# Mutating a minibinder against Kordia spermidine/spermine N(1)-acetyltransferase

The target was spermidine/spermine N(1)-acetyltransferase from Kordia.

Target sequence: MIRIEKAVIDDLERIAEIGRITFLETYLPNTPKEAVESFVATAFDLDTLRAEFNIESIHYFIIFSDETLAGYGKIELNAQNEMLETPQLTKLERFYVLKEFHGHKLGAQLFNHLVQFSKEQQQRGMWLYVLIANERALRFYTKNNFQIVGEYDFKISETRYNPNYVMYLVY

Starting binder sequence: MSEDEKLYEEFKKKYMSEAQKLLTTEDEKEKKKIIDEAMDVFYEKFPQFLDPKNEYAEQAQIRLESLKKLINSN

All structures and binding outcomes described here were computed, not measured.

1. The first mutant changed the binder's K to S at position 13 and R to F at position 63, and predicted affinity fell. Position 13, on helix 1, made no lasting contact with the target in either form. On helix 3, R63 had formed salt bridges with the target's E151 and D153, whereas the phenylalanine rested against the target's I132 and P163. Trading charge pairing for hydrophobic contact was the likely cost, although the mutations were not separated. The starting design remained the template, the best design so far and the basis for the next mutant.

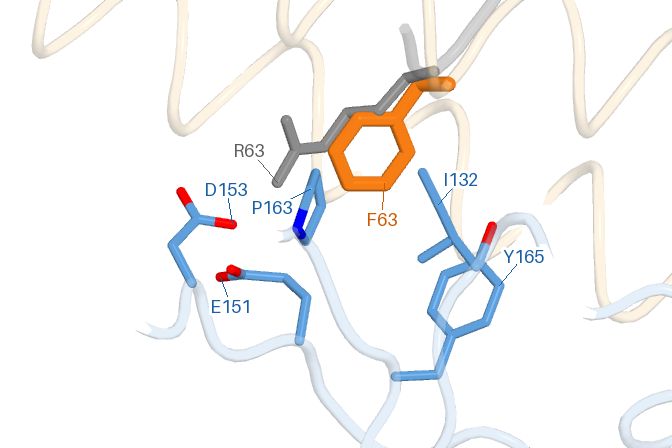
R to F at binder position 63, with the old side chain in gray, the new one in orange, and target residues I132, E151, D153, P163 and Y165 in blue. The close-ups each come from a single predicted structure, whose polar contacts are dashed; some don't hold up in repeat predictions, and the text doesn't count them.

2. With A to R at position 19 and L to R at position 23, the modelled interaction got much weaker. In the template's helix 1, A19 had grazed the target's I148 and Y165, and L23 had nestled against its L138 and T142. The mutant could not be placed reliably on the target. Long, charged side chains probably suited this largely nonpolar patch poorly, but either mutation could have been responsible.

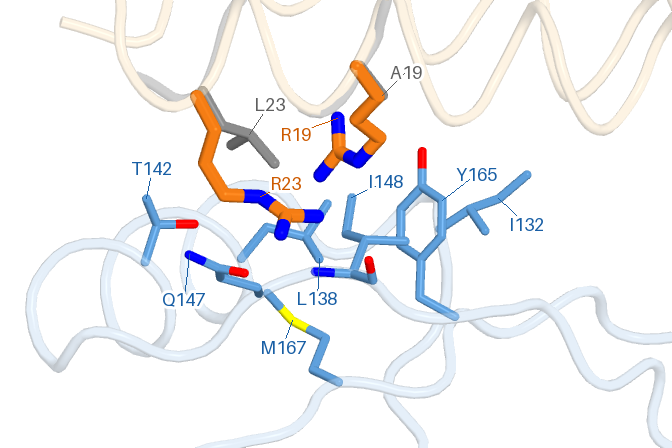
A to R at position 19 and L to R at position 23, overlaid on the template's pose near target residues L138, T142, I148 and Y165.

3. Combining T to Q at position 24 with Q to W at position 59 left predicted affinity about the same. On helix 1, Q24 kept a glancing contact with the target's T142 and also brushed its Q147. On helix 3, the tryptophan lay against the target's Y161 and P163, which Q59 had only skimmed. The added packing brought no net benefit, and neither mutation was kept.

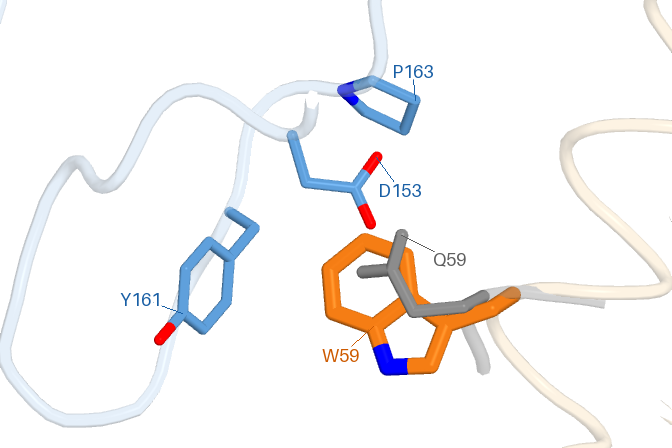
Q to W at position 59, with target residues D153, Y161 and P163.

4. Mutating M to R at position 16 was predicted to weaken binding. Like the methionine, the arginine reached from helix 1 across the target's I148, G150 and E151, and it added a salt bridge to E151. That ion pair may not have repaid the cost of stripping water from a charged group at a site where a nonpolar chain already fitted.

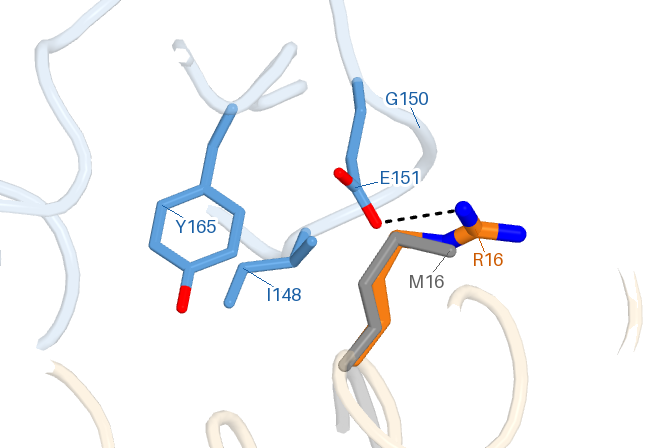
M to R at position 16, beside target residues I148, G150 and E151.

5. The single mutation R to L at position 63 gave a far poorer predicted binder. Leucine could not reproduce the arginine's salt bridges to the target's E151 and D153, and no dependable binding arrangement emerged. Taken with the earlier phenylalanine mutant, this suggested that these acidic strand residues needed a positive partner, for which hydrophobic bulk was no substitute.

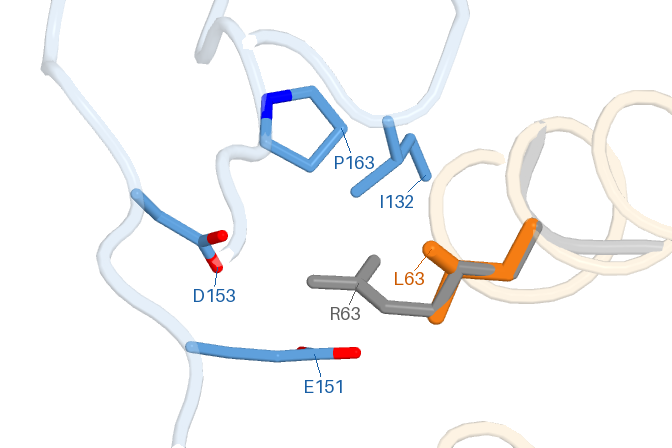
R to L at position 63, superimposed on the template's pose, with target residues I132, E151, D153 and P163.

6. On changing L to I at position 23, predicted affinity fell sharply. The leucine had fitted against L138 and T142 on a target helix, while the mutant's position on the target was too uncertain to assign contacts. Isoleucine has the same size and similar hydrophobicity but branches closer to the backbone, so the site appeared sensitive to shape. Its lower preference for helices may also have contributed.

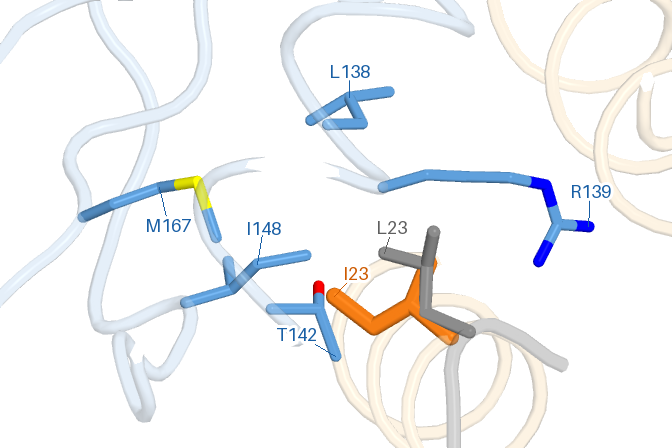
L to I at position 23, near target residues L138, R139, T142 and I148.

7. The mutant carrying N to E at position 72 was predicted to bind about as well as the template. Near the end of helix 3, the backbone of N72 had hydrogen-bonded to the target's R139. The glutamate made no persistent contact, despite its complementary charge. That hydrogen bond seemed dispensable, and the template stayed as it was.

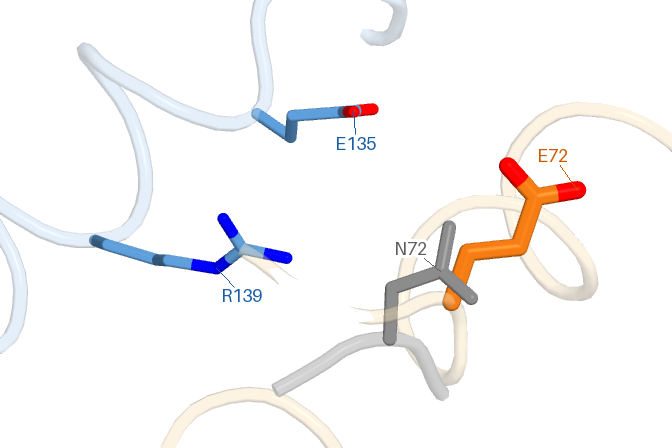
N to E at position 72, with target residues E135 and R139.

8. Changing Y to R at position 15 made the modelled interaction stronger. The tyrosine, on helix 1, had pressed against the target's E151 and Y165 and hydrogen-bonded to the latter, whereas the arginine only brushed Y165. Meanwhile the binder's A19 settled against the target's Y165, and the binder's M16 lost its packing with the target's E151. Removing the rigid ring may have let the helix seat better, since the arginine's own contacts did not explain the gain. This mutant became the template.

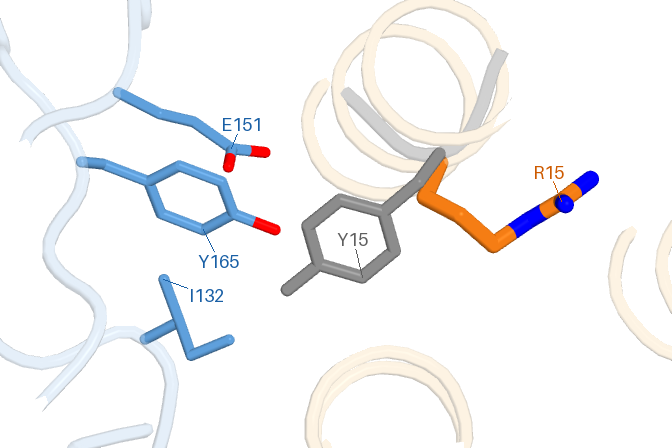
Y to R at position 15, alongside target residues I132, E151 and Y165.

9. Next came R to I at position 15 with Q to V at position 59, and predicted affinity hardly moved. Isoleucine touched the target's Y165 as lightly as arginine had. Valine kept a faint contact with the target's P163 but no longer reached its Y161. The result fitted the idea that losing the tyrosine had mattered more than gaining a charge at position 15. The template retained R15 and Q59.

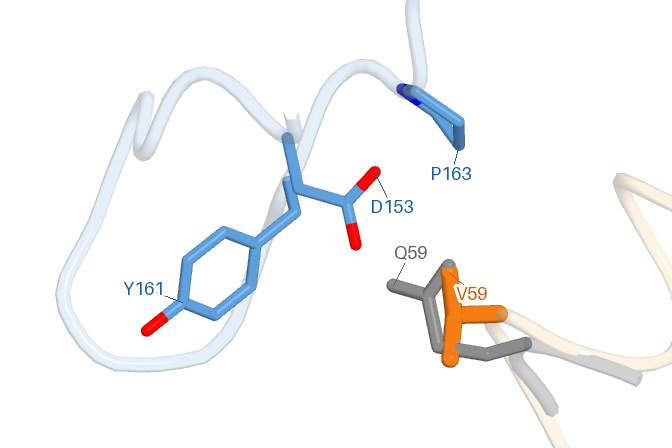
Q to V at position 59, near target residues D153, Y161 and P163.

10. Together, E to D at position 26 and Q to M at position 59 produced a better predicted binder. Position 26, in a binder loop, had no stable target contact before or after. The methionine turned the glutamine's slight contacts with the target's Y161 and P163 into proper packing, making it the likelier contributor, though it was not tested alone. Tryptophan had reached the same residues without benefit in an earlier background, so a flexible fit may have counted for more than bulk. Both mutations were carried forward.

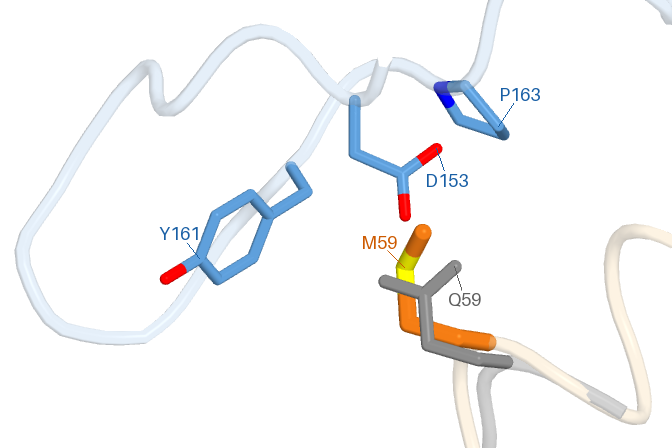
Q to M at position 59, beside target residues D153, Y161 and P163.

11. With Q to V at position 20, the modelled interaction was essentially unchanged. The glutamine on helix 1 had hydrogen-bonded to the backbone of the target's I148, and the valine leaned against that residue instead. A nonpolar contact apparently compensated for the polar one, and the template kept Q20.

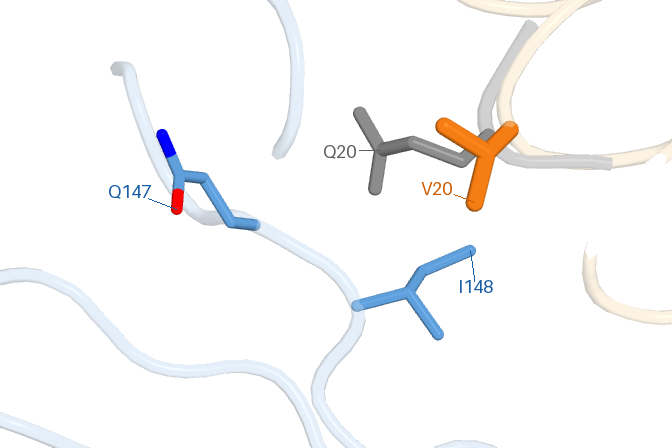
Q to V at position 20, with target residues Q147 and I148.

12. A charge reversal, E to R at position 58, was predicted neither to strengthen nor to weaken binding appreciably. On helix 3, E58 had just reached the target's R160. The arginine lay along R160 and hydrogen-bonded to the target's N162 and Y161 backbone, while the binder's S66 gained a hydrogen bond to the target's I132 backbone. Repulsion between the neighbouring arginines may have cancelled these gains. The mutation was not kept.

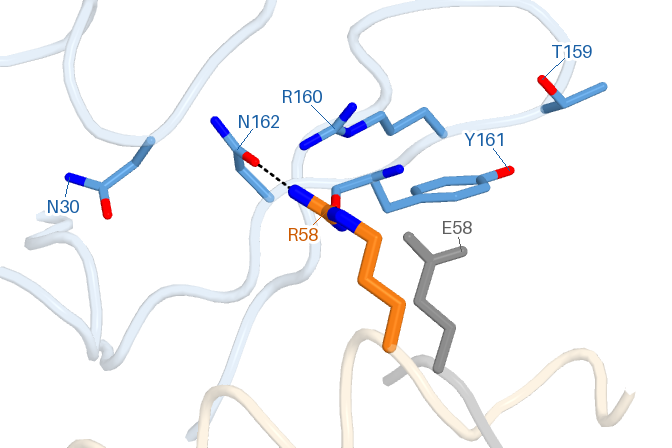
E to R at position 58, near target residues R160, Y161 and N162.

13. A mutant with I to K at position 62 and L to K at position 70 was predicted to bind far worse. In the template's helix 3, I62 had lightly touched the target's I132 and P163, while L70 had rested on the target's E135 and made a backbone hydrogen bond to its R139. The mutant yielded no trustworthy model of the complex. Putting charges where nonpolar side chains had faced the target was a plausible cause, but neither lysine could be singled out.

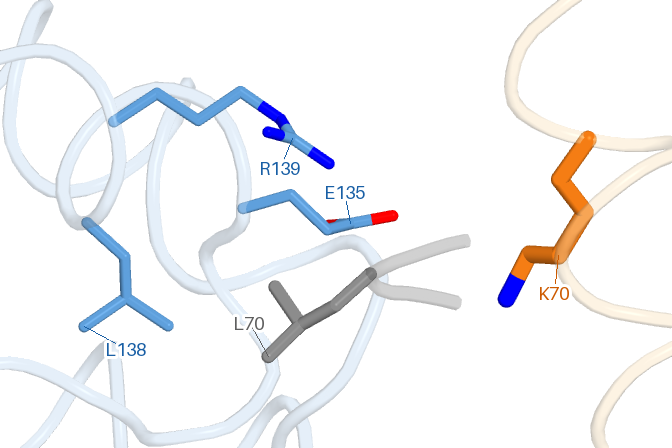
L to K at position 70, overlaid on the template's pose, with target residues E135, L138 and R139.

14. Mutating N to Q at position 74 had little effect on predicted affinity. The asparagine, in the binder's terminal loop, had only grazed the target's R139, and the glutamine made no consistent contact. This end of the chain seemed to contribute little, and N74 stayed.

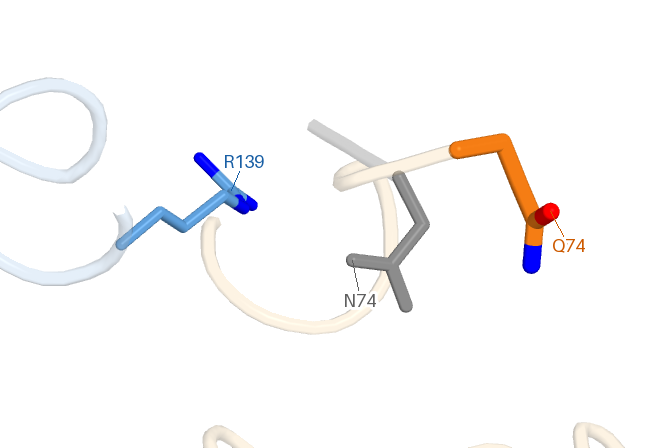
N to Q at position 74, with target residue R139.

15. After K to R at position 69, the modelled interaction was about as strong as before. The lysine on helix 3 had skimmed the target's E135 and R139, and the arginine did likewise while also brushing its A133. Elsewhere, the binder's E58 formed a salt bridge with the target's R160, without evident benefit. The template was unchanged.

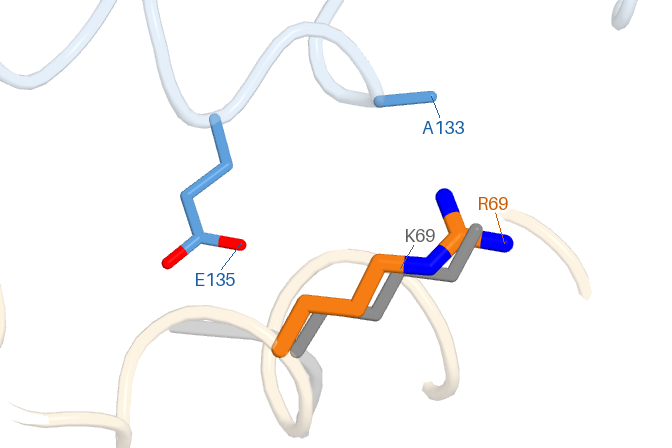
K to R at position 69, beside target residues A133 and E135.

16. With Y to F at position 8, predicted affinity rose. Neither ring, on helix 1, maintained contact with the target. The differences lay on helix 3, where E58 packed against and formed a salt bridge with the target's R160, and S66 hydrogen-bonded to the target's I132 backbone. Removing the hydroxyl may have adjusted how the binder's helices sat together. However, the salt bridge and the hydrogen bond had each appeared in neutral mutants, so the contacts did not fully explain the gain. The mutation was kept.

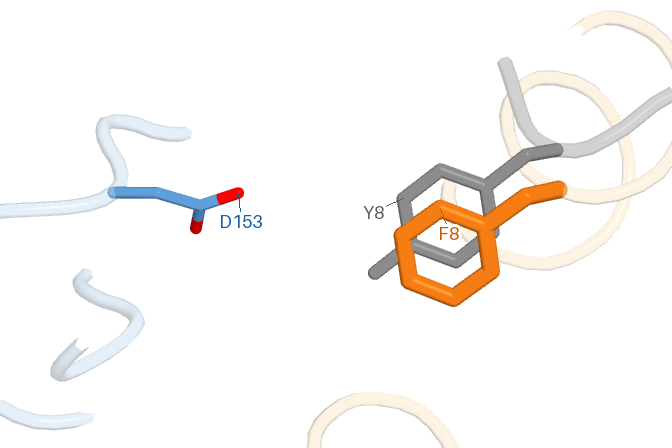
Y to F at position 8, with target residue D153.

That mutant was the best design overall, and was predicted to bind far better than the starting design, with a confidently modelled interface. It carried Y to F at position 8, Y to R at position 15, E to D at position 26 and Q to M at position 59.

Final binder sequence: MSEDEKLFEEFKKKRMSEAQKLLTTDDEKEKKKIIDEAMDVFYEKFPQFLDPKNEYAEMAQIRLESLKKLINSN

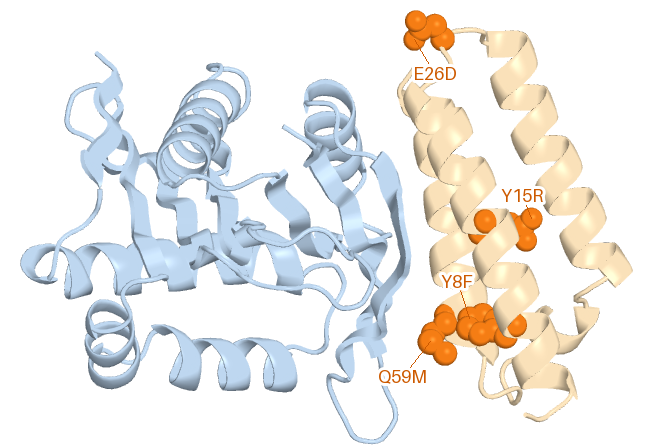
The whole final complex, with the target in pale blue, the binder in pale orange, and side chains that differ from the start as orange spheres.

For this target, the predictions most clearly favored an arginine at binder position 63, paired with the target's E151 and D153, and a leucine at position 23, fitted against the target's L138, R139 and T142. They preferred methionine to arginine at position 16, over the target's strand from I148 to E151, and probably favored a flexible nonpolar chain at position 59, beside the target's Y161. Tyrosine was better replaced at positions 8 and 15, while positions 20, 58, 69, 72 and 74 tolerated the mutations tried. The changes to avoid were hydrophobic replacements at position 63, even the conservative isoleucine at position 23, and paired positive charges at positions 19 and 23 or 62 and 70. Extra contacts alone were a poor guide to predicted affinity.